The target is a DUF1353 domain-containing protein from Marinobacter, possibly a single domain of it: MDTTVLQGGKWFSDLVHKYVENGQWVLTQSLFYFGTADPVIVPAGFRTDLDSVPRVPVVYAAFKGRAVRAAVVHDYLYASQQGKRFADQTFLKAMKHEGVPARWRYPIYWAVVLFGGSIYERKRS

The starting design is a 65-residue minibinder: GISKEELERRIQEIYDDFHSNYDALERKYKNGPNRISKADFEAGKEFLGERLNRLKEAAYAEYLQ

The binder's two helices cover the target's N-terminal loop, from Thr3 to Ser13, and a largely hydrophobic patch formed by Phe32 and Ile41 in strands and Phe34 and Pro39 in loops. All structures here are predictions, and the binding outcomes are computed from them, not measured.

## Candidate 1: A24W

Ala24, in the binder's first helix, rests against the target's Pro39. With A24W in place, the target is predicted to be engaged better than by the starting design. The indole spans target Phe34, Pro39 and Ile41 and hydrogen-bonds to Asp38. This wider coverage probably outweighs binder Lys28 losing its hold on Asp38 and Pro39. The variant becomes the running best.

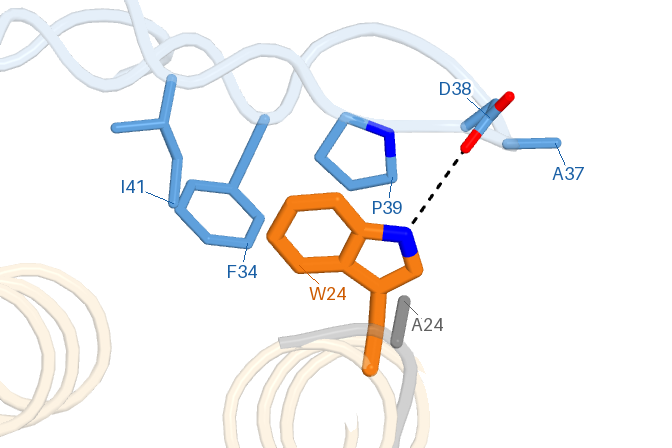
A24W, with the old side chain gray, the new one orange, and target residues, including Phe34, Pro39 and Ile41, blue. Only one of the repeated predictions is pictured each time, with dashes for its possible hydrogen bonds; the description keeps to bonds found in a majority of the models.

## Candidate 2: G44M

Gly44, in the second helix, grazes the target's Phe32. Should G44M be adopted, the target is expected to be held far more weakly. No reliable complex emerges, perhaps because there is no room for a long side chain. Gly44 stays.

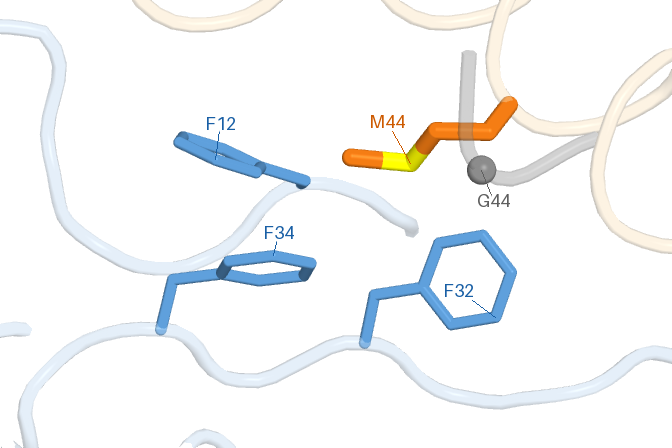
G44M beside target Phe12, Phe32 and Phe34.

## Candidate 3: S20T+F47W+L48F+E50S

Binder Ser20 has no lasting contact, Phe47 lies against target residues Lys10 to Ser13 and Phe34, Leu48 meets Phe34, and Glu50 forms a salt bridge with Lys10. Probably, this set leaves the binder binding much less tightly, and it is discarded. The predicted placement becomes uncertain. Two enlarged aromatics could crowd the interface, but the four effects are inseparable here.

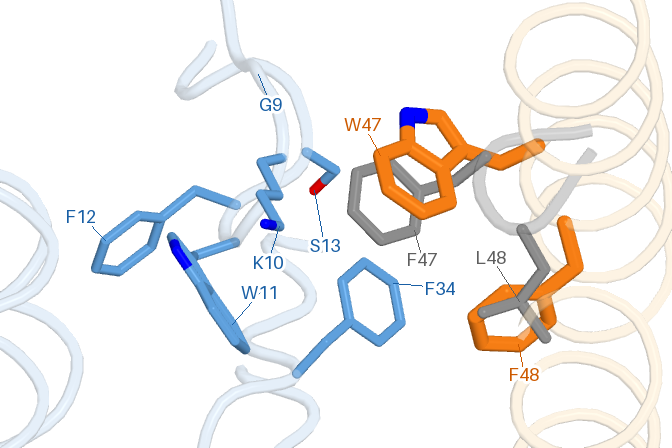
F47W and L48F near target Lys10 to Ser13 and Phe34.

## Candidate 4: F47Q

Binder Phe47 bridges the target's N-terminal loop and Phe34. In predicted binding, F47Q versus the running best gives a large advantage to the running best. The variant finds no dependable pose, suggesting that a flexible amide cannot replace a ring in this aromatic setting.

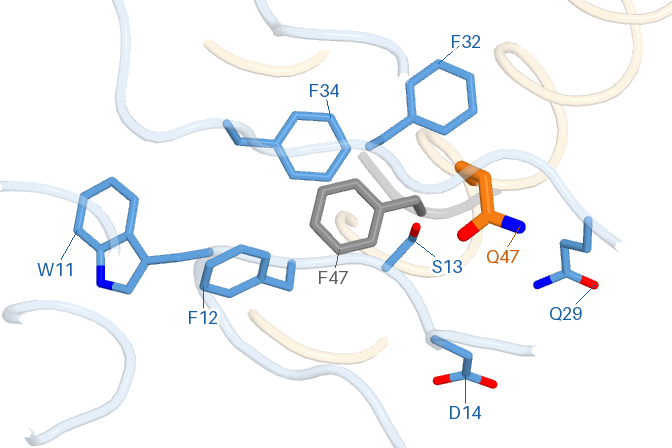
F47Q among target Trp11, Phe12, Ser13, Phe32 and Phe34.

## Candidate 5: W24S

Binder Trp24 covers the target's Phe34, Pro39 and Ile41. The computed outcome of W24S is a strongly destabilized complex. Serine touches Pro39 and hydrogen-bonds to the target's Ala37 backbone, while binder Lys28 regains its salt bridge. These polar gains apparently cannot replace the indole's hydrophobic surface, so Trp24 remains.

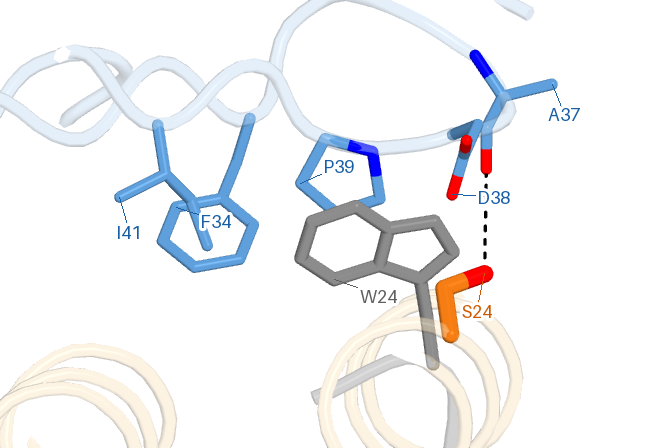
W24S beside target Phe34, Ala37, Pro39 and Ile41.

## Candidate 6: L25Q

Leu25, in the first helix, brushes the target's Phe32, Phe34 and Ile41. With L25Q in place, the target is predicted to be engaged far worse than by the running best. No convincing arrangement is found, possibly because the amide lacks polar partners in this greasy patch. Leucine is kept.

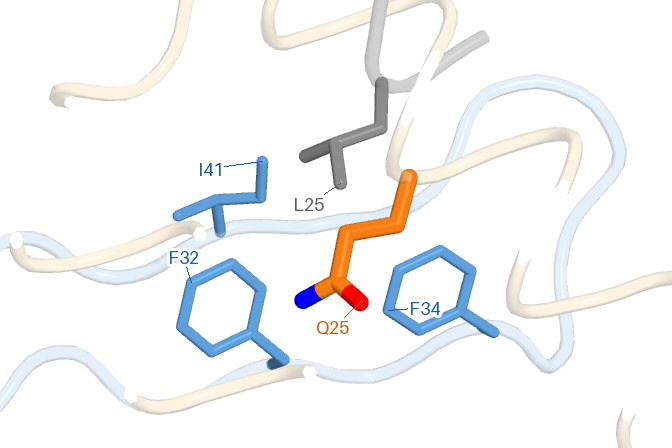
L25Q facing target Phe32, Phe34 and Ile41.

## Candidate 7: L48F

Leu48, in the second helix, sits against the target's Phe34. Should L48F be adopted, the modelled hold on the target will be much weaker, so it is rejected. The binder has no settled placement, plausibly because the ring is too bulky. This mutation alone could account for candidate 3, leaving the effect of Trp47 unknown.

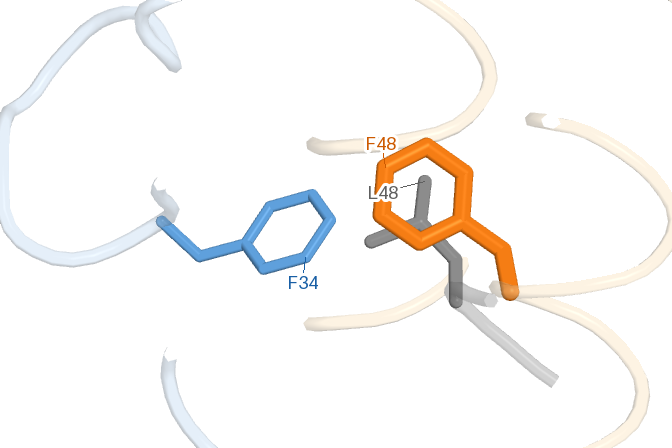
L48F next to target Phe34.

## Candidate 8: R54S

Arg54, in the second helix, touches the target's Lys10, bringing two positive charges together. R54S probably leaves the binder binding about as tightly. Serine makes no persistent contact, so relief from repulsion may offset lost packing, or both may be minor. The running best stands.

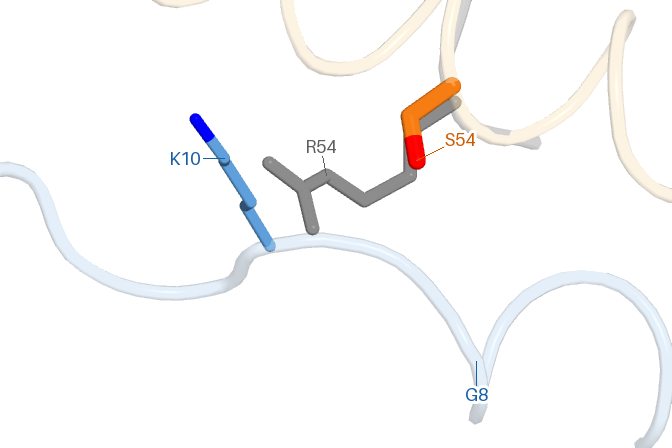
R54S near target Gly8 and Lys10.

## Candidate 9: R54K

Binder Arg54, beside the target's Lys10, now becomes lysine. R54K and the running best roughly tie in predicted binding. Lysine only skims target Gly8 and Lys10, again suggesting that this position contributes little on balance. Arginine is retained.

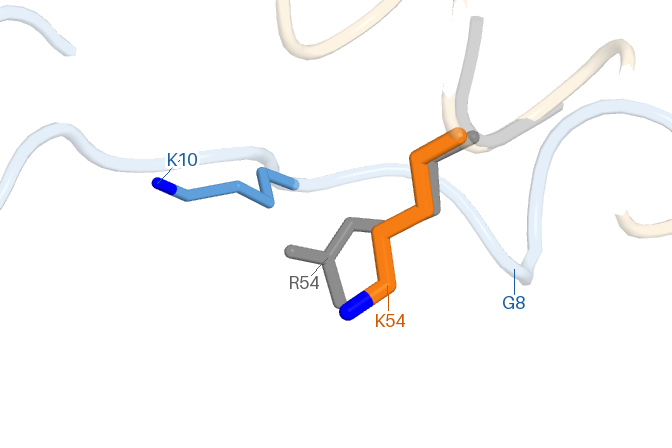
R54K near target Gly8 and Lys10.

## Candidate 10: E13L+I14V+F47Y+L55F

Binder Glu13 hydrogen-bonds to the target's Thr3 and, like Ile14, contacts Val5. Phe47 spans target Lys10 to Ser13 and Phe34, and Leu55 meets Leu6 and Gly9. The computed outcome of these mutations is a more stable complex, and all four enter the running best.

Tyr47 hydrogen-bonds to the backbone of target Lys10 and Trp11 and reaches Phe32, while Phe55 adds Gln7 and Trp11 to its neighbours. Leu13 and Val14 touch the target only lightly. Binder Arg51 shifts its hydrogen bond from the Lys10 backbone to that of Phe34, and Asp16 meets target Met1. The two rings plausibly grip the loop better, although this candidate isolates neither.

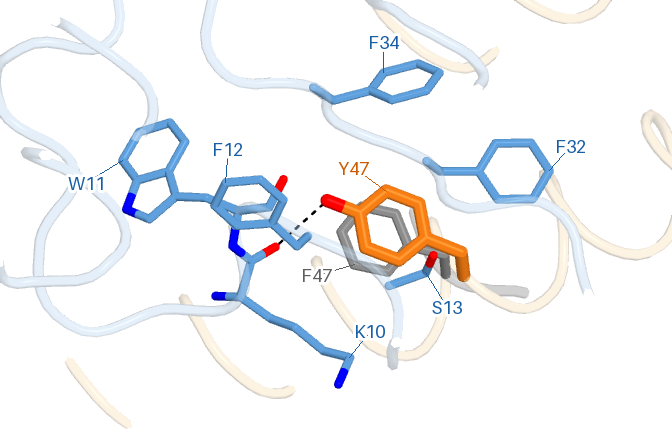
F47Y among target Lys10, Trp11, Phe32 and Phe34.

## Candidate 11: D40S

Asp40, early in the second helix, hydrogen-bonds to the target's Ser30. With D40S in place, predicted engagement is far worse than with the running best. The docking geometry becomes unreliable, perhaps because the shorter, neutral serine cannot maintain that bond. Asp40 stays.

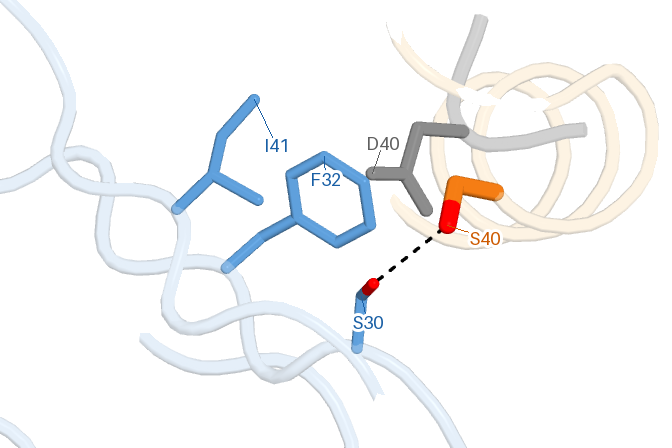
D40S near target Ser30, Phe32 and Ile41.

## Candidate 12: R10Y

Arg10, in the first helix, has only glancing contact with the target's Val5. Should R10Y be adopted, the target is expected to be held far more weakly, so it is dropped. No trustworthy pose results, and the sparse contacts do not explain why.

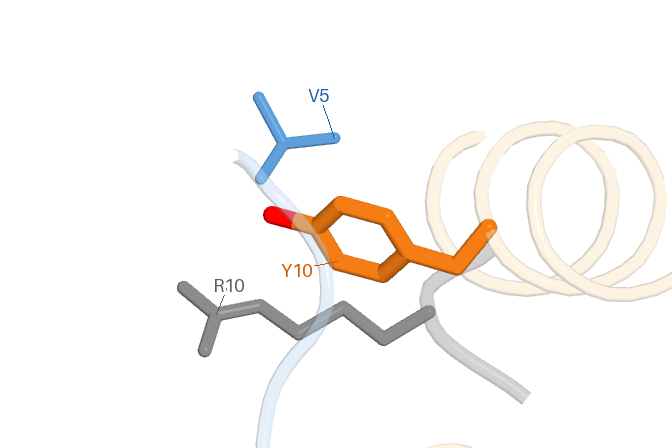
R10Y beside target Val5.

## Candidate 13: F55I

Binder Phe55 nestles against the target's Leu6, Gln7, Gly9 and Trp11. F55I probably leaves the binder binding much less tightly. Isoleucine reaches only Leu6 and Gly9, as leucine did. Binder Arg51 regains its bond to the Lys10 backbone, but Asp16, Arg54 and Ala58 lose contact with target Met1, Gly9 and Gly8, respectively. A broad ring seems to seat this loop better than an aliphatic chain, and Phe55 is kept.

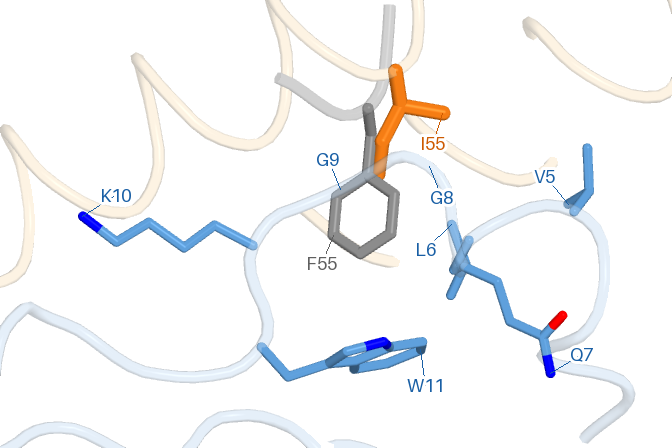
F55I against target residues Val5 to Trp11.

## Candidate 14: R10W+S20L+L25V+R54W

Binder Arg10 grazes target Val5, Ser20 grazes Met1, and Leu25 skims the hydrophobic patch, while Arg54 lies against Gly9 and Lys10. In predicted binding, this set versus the running best gives a large advantage to the running best. No credible complex forms. Positions 10 and 25 have each proved sensitive alone, but the cause here is unresolved.

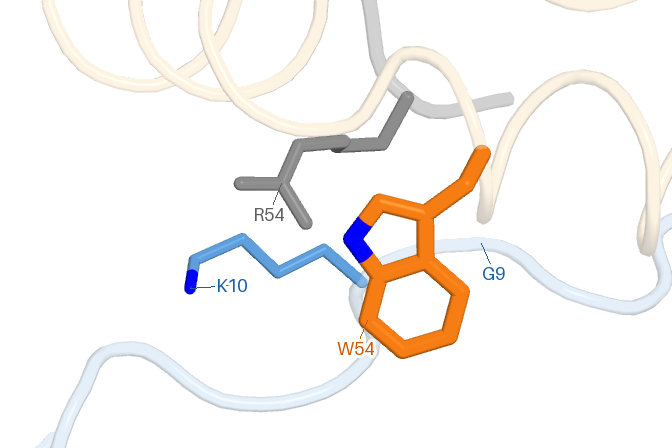
R54W near target Gly9 and Lys10, with the variant laid onto the earlier design's pose.

## Candidate 15: S20T+L25I+A43G+E62S

Binder Ser20, Leu25 and Glu62 lightly touch the target's Met1, hydrophobic patch and Gln7, respectively, and Ala43 rests on Phe32. The computed outcome is a greatly destabilized complex, and the set is discarded. The binder's position is left undetermined. Glycine may sacrifice both packing and helix stability, though any of the four could contribute.

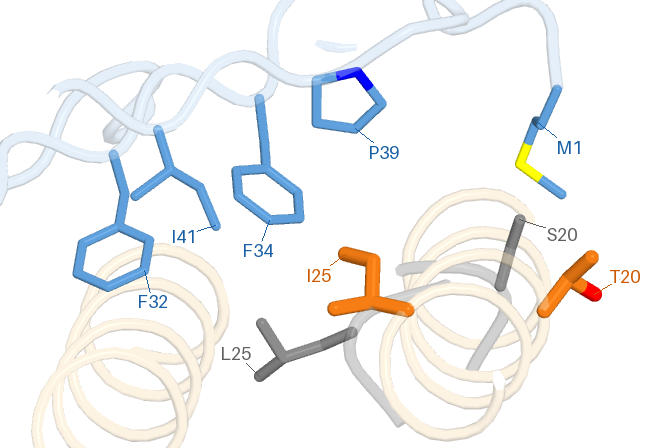
L25I and S20T near target Met1, Phe32, Phe34 and Ile41, with the variant laid onto the earlier design's pose.

## Candidate 16: Y47F+E50D+R54K+E62S

Binder Tyr47 hydrogen-bonds to the backbone of target Lys10 and Trp11, Glu50 and Arg54 both touch Lys10, and Glu62 brushes Gln7. With these mutations in place, the target is predicted to be engaged worse than by the running best, which stands.

Phe47 keeps the packing but loses both hydrogen bonds. Asp50 forms a salt bridge with target Lys10, Lys54 only skims Gly8, and Ser62 loses steady contact. Binder Arg51 recovers its Lys10 backbone bond but no longer lies against Trp11. The missing hydroxyl is a plausible cause, although it is not tested alone.

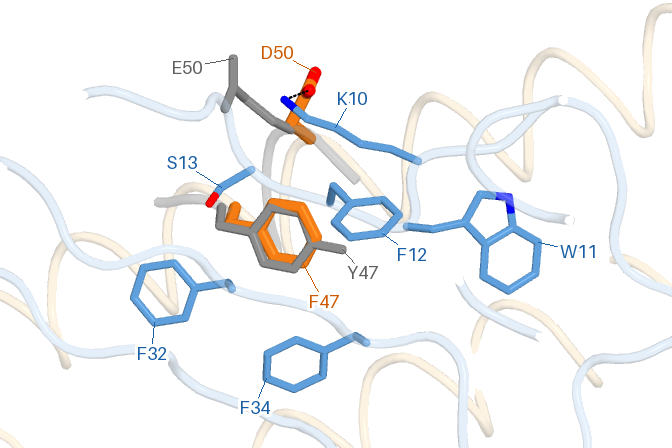
Y47F and E50D beside target Lys10, Trp11, Phe32 and Phe34.

## What the predictions favor

The best design overall is candidate 10, carrying E13L+I14V+A24W+F47Y+L55F. It is predicted to bind far better than the starting design, with a confidently modelled interface: GISKEELERRIQLVYDDFHSNYDWLERKYKNGPNRISKADFEAGKEYLGERLNRFKEAAYAEYLQ

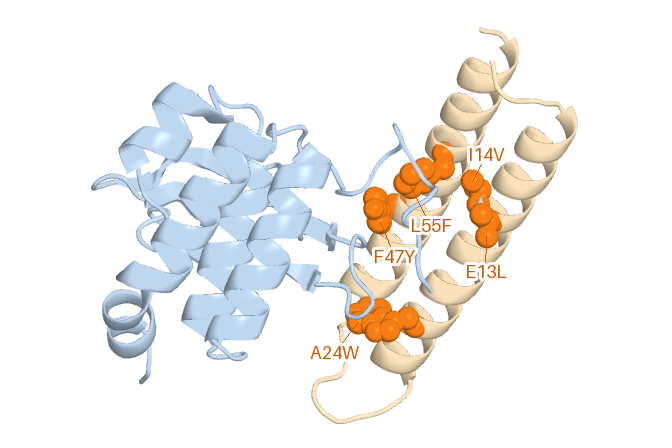
The final complex, with the target pale blue, the binder pale orange, and side chains that differ from the start as orange spheres.

The predictions favor three aromatic anchors on the binder. Tryptophan at 24 covers the target's Phe34, Pro39 and Ile41. A ring at 47, probably best as tyrosine, joins the Lys10 to Ser13 loop to Phe32 and Phe34. Phenylalanine at 55 fills the space by Leu6, Gln7, Gly9 and Trp11. Around these, they favor keeping leucine at 25 and 48, glycine at 44, arginine at 10, and aspartate at 40 for its bond to target Ser30. Position 54 tolerates serine or lysine.

The changes to avoid are replacing the anchors with smaller, non-aromatic residues, putting glutamine at 25 against the hydrophobic patch, and adding bulk at 44 or 48, where the fit appears already close.